Target, an SMI1/KNR4 family protein from Actinomyces (possibly a single domain of it): MEDKTDLLIQIAPPPPLPHISAVPPGIKVVTWPQDLIHLYSVYGQGSFDIFLFIFARTDDNPYASSTAETPSFLEVLEEIASHDDSVTPLLKTIRSVEAWAVWGGTDDGDRCLWLAPTGDLPERVVCVDSKCFEWSFHEMSVTSFLYSLLTRTVDCPVLVSGEGFPTCYADMQGVSRILGRTVSTTEHFFLTPEDSVKISENWNDIGPEWRRA

Starting nanobody: QVQLVESGGGLVQAGDSLRLACAASGIIFRLFSMGWFRQAPGKEREYIARISRGGDRTYYADSVKGRYTISRDNAKNTAYLQMNSLKPEDTANYYCAAKDPLLIFLPPEEQDYWGQGTQVTVSS

The two are predicted to dock like this:
């Protein structure tokens, strides 16, 4: 069982104050693998490189909640399957595992799933495009997948569009200036929801004159 | 001070083509996905097309699929909607929207910046 959280910390430093939503009493939360629980305890909810979003384990806002998104995603697949057999293999795979979760996604609405080990099959990350037309399986822990995606050592065309991660040095410097802290010393960074609102309120201050090396 | 300005609307006849443009300022355009909505009188706003920030992924509503093409030019900070084989049912006010990637944690209706709209009227 791999946990690459310490490697992620080295390339995309965690925030000084992670956004972690409290679990209300009596609420049953979605099952997460241990490495994702560890990552969440360090980073909280937010995004890597303004591209790959990590949901809260649970939240009052269902659009930002793994606990809410997981059953909602299953309902979407079942609705598609009622009219179109194309998603049936994915739906059967999800139903075959003892535990699974939607833990994140992209700004385009792509979703990232985790499937628990089942029989001889190891745990897997599954990436599904926003319309459920395509998906890919990766026999990796969640943190291994995240680290490999950021370092570009895994191929995931379902998630990575032409520009992929919006990495540019000027954007990171603008982000750091707006937040009043150095967010990273590499090309990778993590933003909390609070950071994201502050940046969104100040898009003009990031500056259009930067150049990519 | 995000600003989206639509242009290219007008009065056309059924079967005609029209091209809409959406010029954006006050954002880093290449980081935003762009979309087009339309609203006919007395109807709810309909999401009709979207294009990813990289331009390589597009989505269309069934009502316009095969007739409309969304595109973008990141060098000009502009998104386009090519509308072919227009029908009277396409008569609507057309709005450009830019989805702020930093607001994904908010409800979907709070994630967009909107233009003022441009009117398209298709006579039979």
């Amino acid at each position: 069982m791999e946990d690459k959280t310490d490697l992620l910390i080295q390339i995309a430093p965690p925030p000084p104050l992670p956004h972690i939503s409290a679990v209300p009493p009596g609420i049953k939360v979605v099952t997460w693998p241990q490495d994702l629980i560890h990552l969440y305890s360090v980073y909280g909810q937010g995004s890597f490189d303004i591209f790959l979003f990590i949901f809260a384990r649970t939240d009052d806002n269902p659009y930002a909640s793994s606990t809410a998104e997981t059953p909602s995603f299953l309902e979407v697949l079942e609705e598609i399957a009622s009219h179109d057999d194309s998603v049936t293999p994915l739906l059967k795979t999800i139903r075959s595992v003892e535990a699974w979760a939607v833990w994140g996604g992209t700004d385009d609405g792509d979703r990232c799933l985790w499937l628990a080990p089942t029989g001889d099959l190891p745990e897997r990350v599954v990436c599904v495009d926003s319309k459920c037309f395509e998906w890919s399986f990766h026999e990796m822990s969640v943190t291994s997948f995240l680290y490999s995606l950021l370092t570009r050592t895994v191929d995931c065309p379902v998630l990575v569009s032409g520009e992929g991660f919006p990495t540019c040095y000027a954007d990171m410097q603008g982000v750091s200036r707006i937040l009043g802290r150095t967010v990273s010393t590499t090309e990778h960074f993590f933003l909390t929801p609070e950071d994201s609102v502050k940046i969104s309120e100040n898009w003009n201050d990031i500056g259009p004159e930067w150049r990519r090396a | 001070q995000v600003q989206l300005v639509e242009s290219g609307g007008g009065l056309v006849q059924a079967g005609d083509s029209l091209r809409l443009a959406c010029a954006a300022s006050g954002i880093i355009f290449r980081l935003f996905s762009m979309g087009w909505f339309r609203q006919a009188p007395g109807k709810e706003r309909e999401y009709i097309a979207r294009i990813s920030r990289g331009g390589d992924r597009t989505y269309y509503a069934d009502s316009v699929k095969g007739r409309y093409t969304i595109s973008r030019d990141n060098a000009k900070n502009t998104a386009y909607l090519q509308m072919n084989s227009l029908k009277p049912e396409d008569t609507a006010n057309y709005y450009c929207a830019a989805k702020d990637p930093l607001l994904i944690f908010l409800p979907p209706e709070e994630q967009d910046y909107w233009g003022q709209g441009t009117q398209v009227t298709v006579s039979s």

The site combines a helical stretch of the target around S200 and W203, a hydrophobic patch around I50 and F53, and an acidic cluster of D107, D108 and D110. The nanobody begins with CDR1 near W203, CDR2 facing the acids, and CDR3 lying across the patch and helix. Numbering is sequential along each chain and follows no antibody scheme. All structures and effects on binding here are computed, not measured.

The first mutant is R53T, in CDR2. Judged against the starting design, its predicted hold on the target is looser. The arginine forms a salt bridge with target D107 and a hydrogen bond to the backbone of target I50. Threonine, short and uncharged, only grazes D107, so the loss of reach and charge is the likely cost.

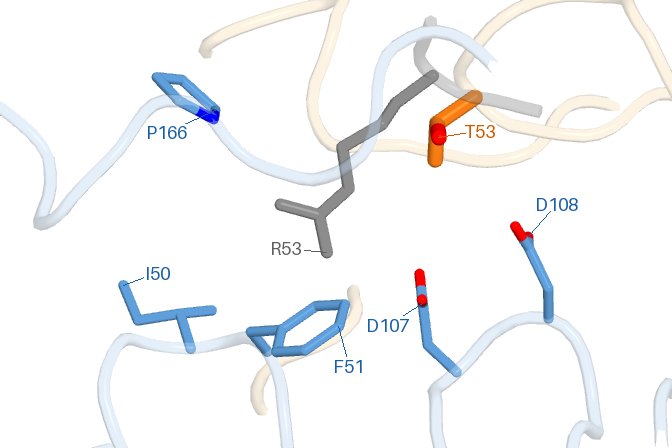
R53T near target I50 and D107, with the old side chain in gray, the new one in orange and target residues in blue. Only one of the repeated predictions is pictured each time, with dashes for its possible hydrogen bonds; a bond that most other predictions lack is treated as absent in the text.

The next mutant pairs F32K in CDR1 with F105L in CDR3. In predicted binding, the advantage goes to the starting design by a wide margin. F32 rests on target W203, while F105 lies against target A64 and P193. With both rings gone, the complex cannot be modelled reliably, so there are no new contacts to read and neither swap can be blamed alone.

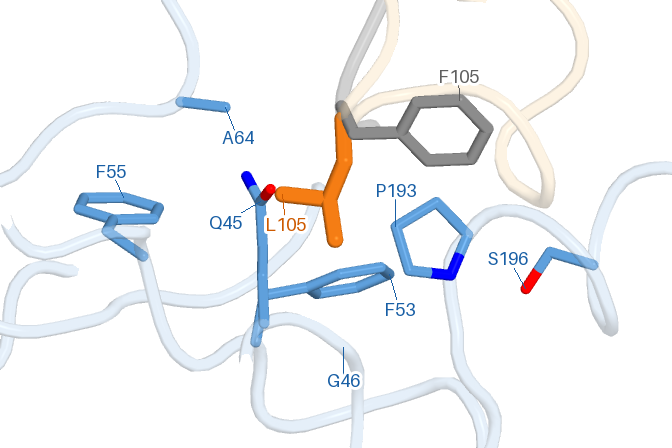
F105L with target F53, A64 and P193.

R57F in CDR2 comes with K99R in CDR3. Predicted binding is severely impaired. R57 pairs with target D108 and D110, and K99 hydrogen-bonds to the backbone of target D107. The mutant has no trustworthy placement on the target. Putting an uncharged ring beside the acids is a plausible problem, but its effect cannot be separated from that of K99R.

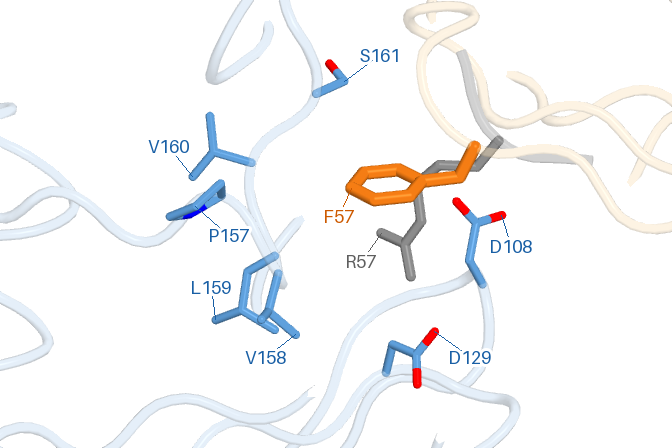
R57F with target D108, V158 and S161.

G26T adds a side chain in CDR1. Against the starting design, the modelled hold is much firmer. Glycine only brushes target W203 and N204, whereas threonine hydrogen-bonds to N204. The surrounding contacts shift too: binder S25 bonds to N204 through its backbone, binder I27 reaches target R211, and binder L31 and F32 leave W203. The gain may come from reseating the loop as much as from the hydroxyl. G26T is carried forward as the best design so far.

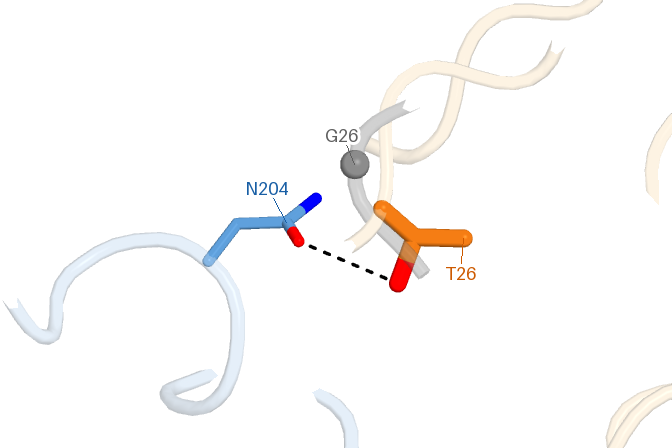
G26T beside target N204.

I104W enlarges a CDR3 side chain. Against the best design so far, predicted binding is about a tie. Isoleucine rests on target F53, and tryptophan spreads onto target Q45, G46 and F55 as well. Meanwhile binder S25 loses its bond to target N204, and binder I27 leaves target W203 and R211. These shifts may offset the broader packing, and the swap is not kept.

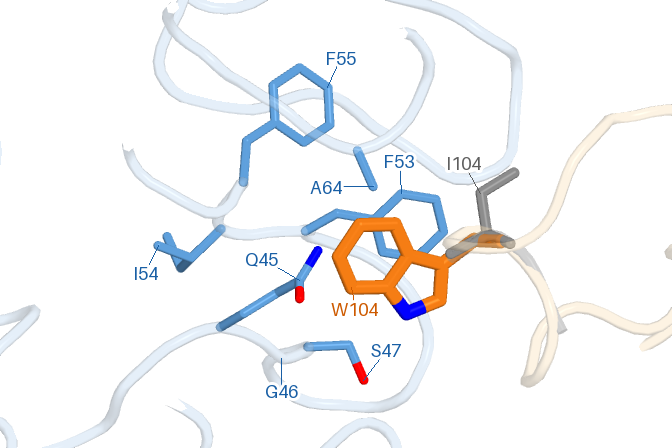
I104W with target Q45, G46, F53 and F55.

Under L103T, in CDR3, computed binding is sharply impaired. Leucine lies against V197 and S200 on the target helix, while threonine hardly reaches S200 and misses V197. A shorter, more polar side chain seems unable to cover this face of the helix.

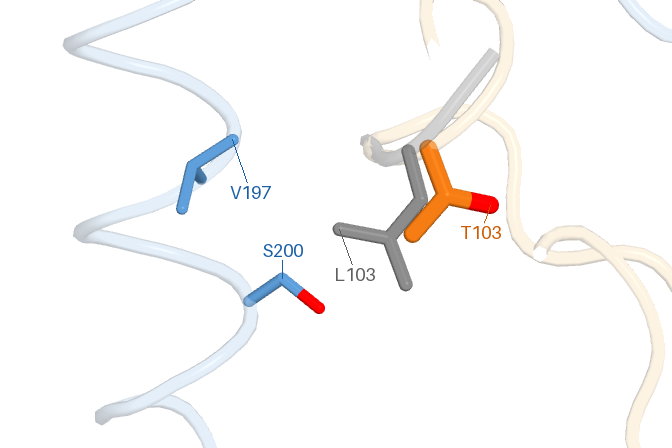
L103T beside target V197 and S200.

F105I also changes CDR3. Judged against the best design so far, its predicted hold is much looser. The phenylalanine now touches target Q45, G46, F53, A64 and P193. Isoleucine keeps the backbone hydrogen bond to target N61 but none of that packing, which suggests that the broad, flat ring is what this position contributes.

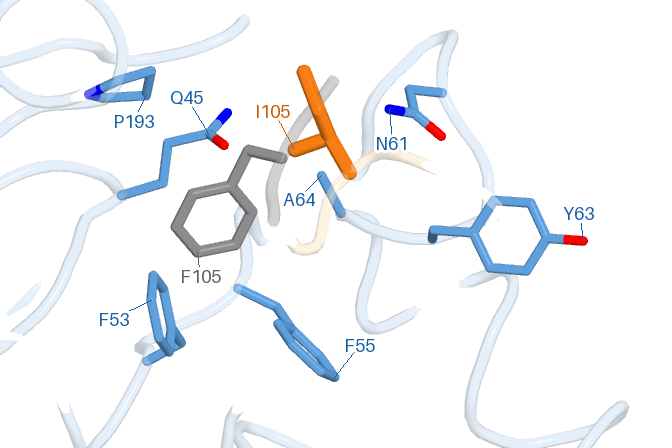
F105I with target Q45, F53, N61, A64 and P193.

I104F returns to the neighbouring position. In predicted binding, the advantage goes to the mutant. Phenylalanine keeps the isoleucine's contact with target F53 and adds target F55, A64 and D107. It appears to fill this partly aromatic patch without the rearrangement that accompanies tryptophan. The best design so far now carries G26T and I104F.

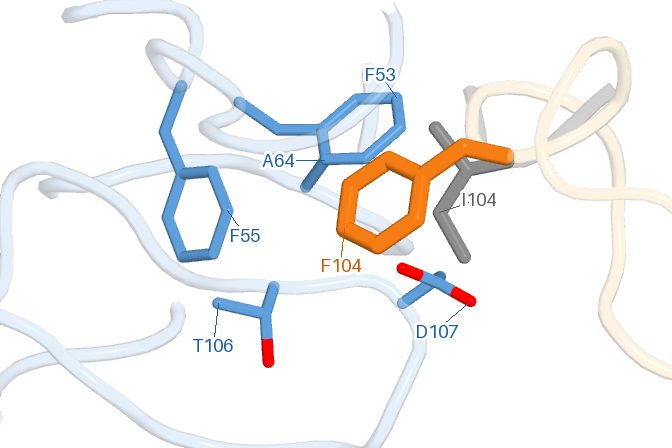
I104F with target F53, F55, A64 and D107.

Under F104L, modelled binding is impaired. Leucine still meets target F53 and D107 but gives up F55 and A64. Together with the isoleucine and tryptophan results, this suggests that hydrophobicity alone is not enough and that a ring of phenylalanine's size fits best.

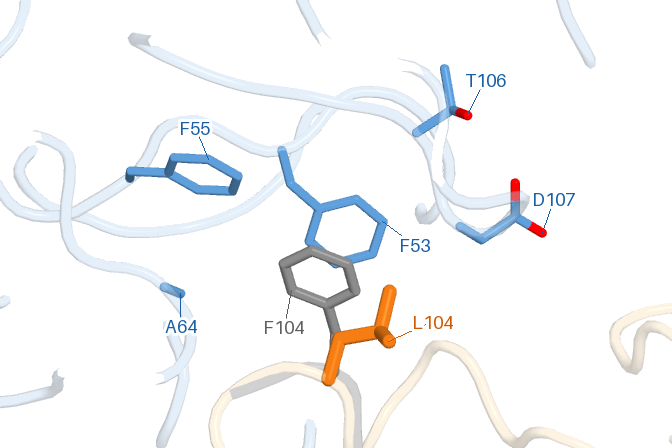
F104L with target F53, F55, A64 and D107.

I27F and R30F enter CDR1 together. Against the best design so far, the predicted hold is firmer. I27 touches target W203, W210 and R211, while R30, which began in a salt bridge with target D171, no longer has a stable partner. In the mutant, F27 lies along target W203, N204, G207 and P208, and F30 settles against target C168, Y169, W210 and R211. Rings plausibly suit this aromatic-rich surface, though the credit cannot be divided between the swaps. Both are carried forward with G26T and I104F.

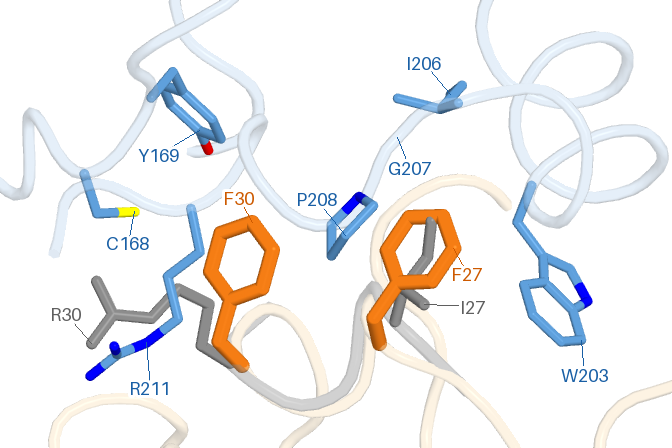
I27F and R30F with target C168, Y169, W203, P208 and R211.

R53P revisits CDR2. In computed binding, the advantage stays with the best design so far. Besides engaging target D107 and the I50 backbone, the arginine now hydrogen-bonds to target Y169. Proline makes no lasting contact, and new salt bridges from binder R57 and K99 do not appear to compensate. As with threonine, the inference is that this position needs a long, positive hydrogen-bond donor.

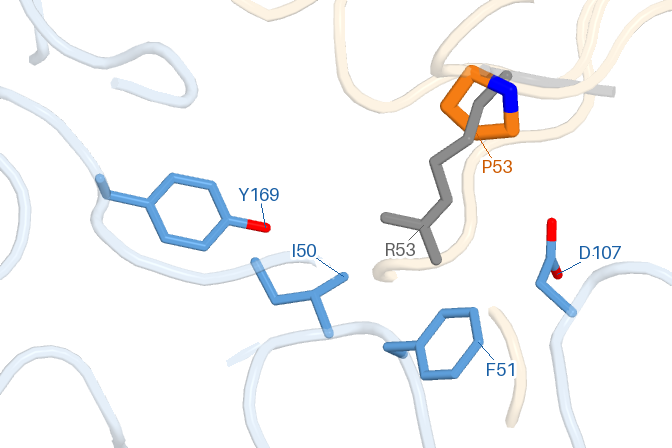
R53P with target I50, D107 and Y169.

S52K adds a positive charge to CDR2. Predicted binding is impaired. Serine only skims target D108, whereas lysine lies against it and forms a salt bridge with target D110. However, binder R57 loses its own bridge to D110, and binder F30 leaves target C168. The lysine may simply displace an existing partner of the acid.

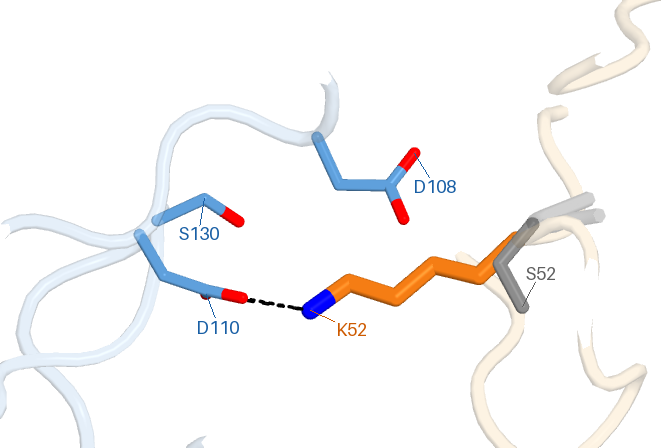
S52K beside target D108 and D110.

L103S shrinks a CDR3 side chain. Judged against the best design so far, its modelled hold is much looser. Leucine's packing against target V197 and S200 disappears, and serine finds no regular partner. Further along the loop, binder F104 leaves target A64 and binder P107 leaves target Y63. This echoes L103T and suggests that the leucine helps seat CDR3.

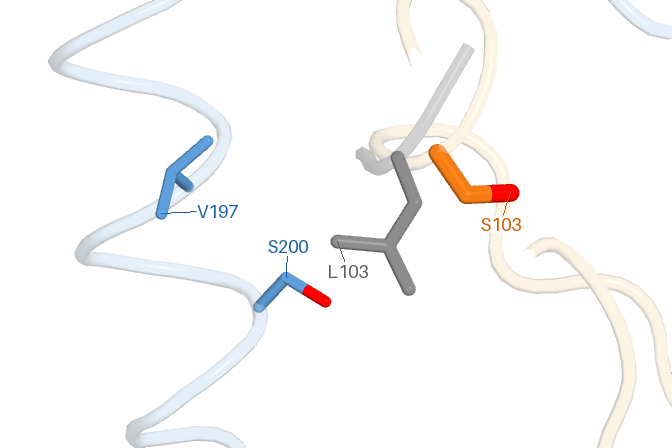
L103S beside target V197 and S200.

Y59H alters the end of CDR2. Against the best design so far, predicted binding is roughly level. Tyrosine by now makes only glancing contact with target K131. Histidine sits more closely against it, while binder F27 loses touch with target W203. The position seems to tolerate either ring, and the tyrosine stays.

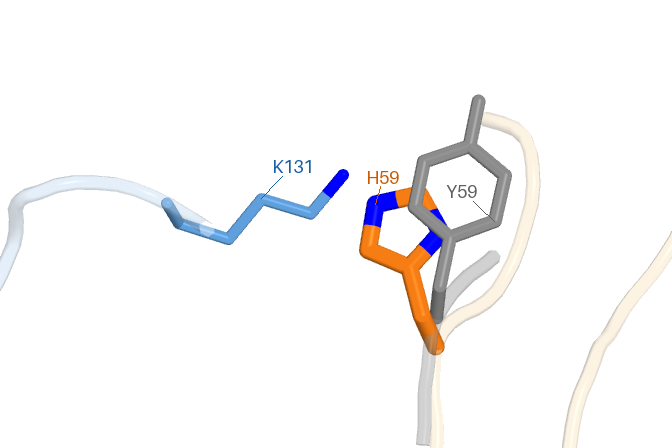
Y59H beside target K131.

D100E lengthens a CDR3 acid by one methylene. Computed binding is severely impaired. Both side chains hydrogen-bond to target S200, so the local contact does not explain the drop. Elsewhere, binder V2 leaves target W203, and binder F30 and L31 leave target Y169. Perhaps the longer side chain keeps its bond only by pushing the nanobody out of position.

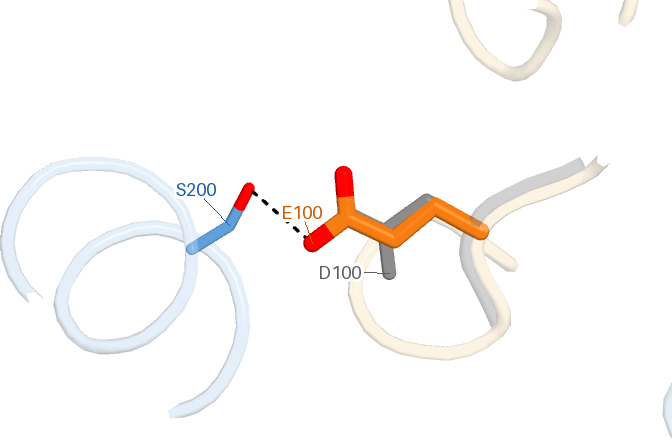
D100E beside target S200.

T26F places another ring in CDR1. Against the best design so far, the predicted hold is looser. At this stage the threonine rests against target W203 and no longer bonds to N204. Phenylalanine touches the same tryptophan and gains no new partner, while binder Y113 loses its hydrogen bond to target S200. The contacts explain little, but glycine may be too small here and phenylalanine too bulky.

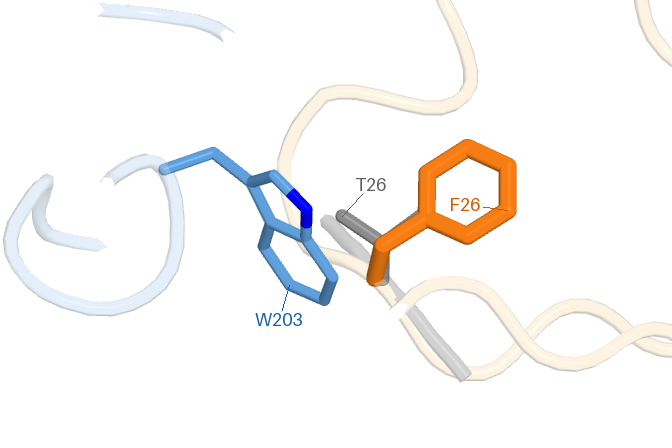
T26F beside target W203.

L102I moves the branch point of a CDR3 side chain. In predicted binding, the best design so far has a large advantage. Leucine nestles among target I50, S196, I199 and S200. Isoleucine trades S200 for target L191 and W203 and adds a backbone hydrogen bond to S196. Yet binder T26 and F27 come off W203, and binder F30 leaves target Y169. The changed shape may disturb CDR1 enough to outweigh the local gains.

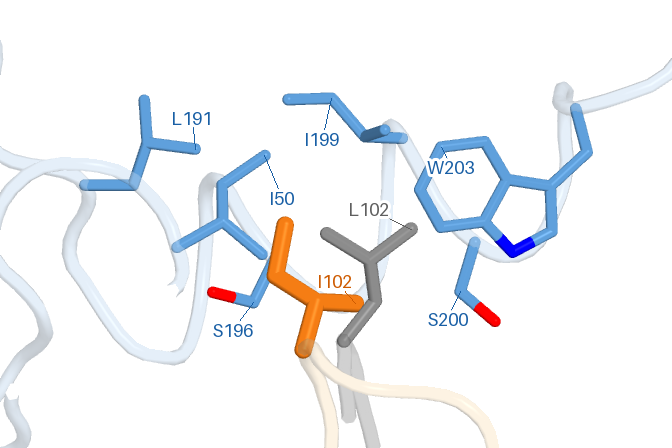
L102I with target I50, L191, S196, I199, S200 and W203.

Under D100T, in CDR3, modelled binding is sharply impaired. Threonine loses the aspartate's hydrogen bond to target S200 and finds no replacement. Binder L103 also lifts off target V197 and S200, and binder F104 leaves target A64. Since glutamate keeps the bond and still fares poorly, the position probably depends on both the carboxylate and its exact reach.

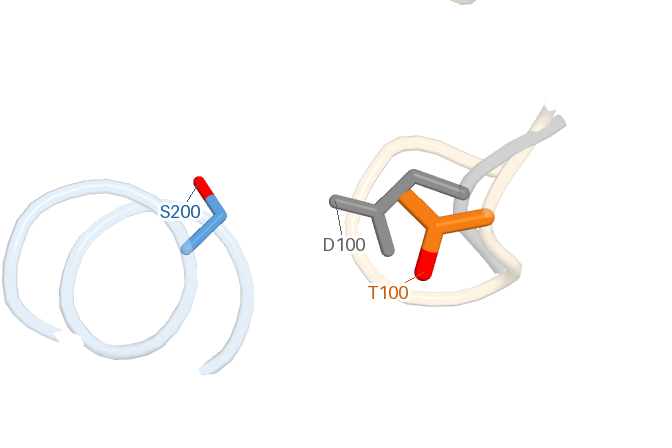
D100T beside target S200.

The best design overall carries G26T, I27F, R30F and I104F. It is predicted to bind much better than the starting nanobody, and its interface is modelled with confidence.

Final nanobody: QVQLVESGGGLVQAGDSLRLACAASTFIFFLFSMGWFRQAPGKEREYIARISRGGDRTYYADSVKGRYTISRDNAKNTAYLQMNSLKPEDTANYYCAAKDPLLFFLPPEEQDYWGQGTQVTVSS

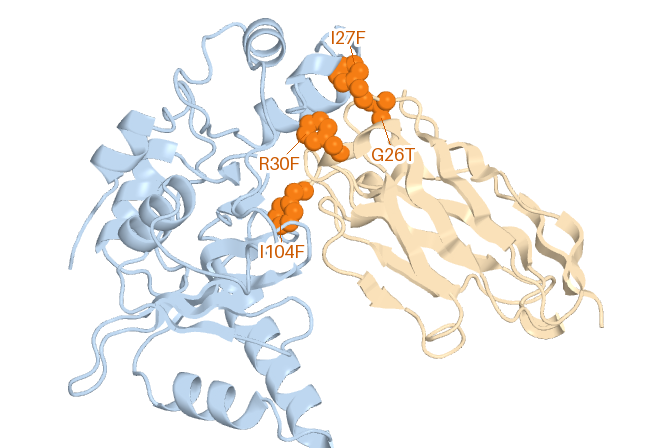
The final complex, with the target in pale blue, the nanobody in pale orange and the side chains that differ from the start as orange spheres.

For this target, the predictions favor a closely fitted, mostly hydrophobic CDR3. Binder positions 102 and 103 do best with leucine against the target helix from S196 to S200, supported by an aspartate at binder 100 that bonds to target S200. Binder positions 104 and 105 do best with phenylalanine over the patch around target F53 and A64. In CDR1, the predictions favor a compact threonine at 26 and phenylalanines at 27 and 30, tested only as a pair, on the surface around target Y169, W203 and W210. In CDR2, they favor arginine at 53 facing target D107. Binder R57 bridges to target D110, though its contribution is not isolated, and binder 59 accepts tyrosine or histidine.

The predictions argue against small polar residues at binder 103, aliphatic replacements for the rings at 104 and 105, a bulky ring at 26, a short uncharged residue at 53 and an added lysine at 52. Even the conservative-looking D100E and L102I carry large predicted costs. A swap that adds local contacts can still unseat another loop, so each is best judged across the whole interface.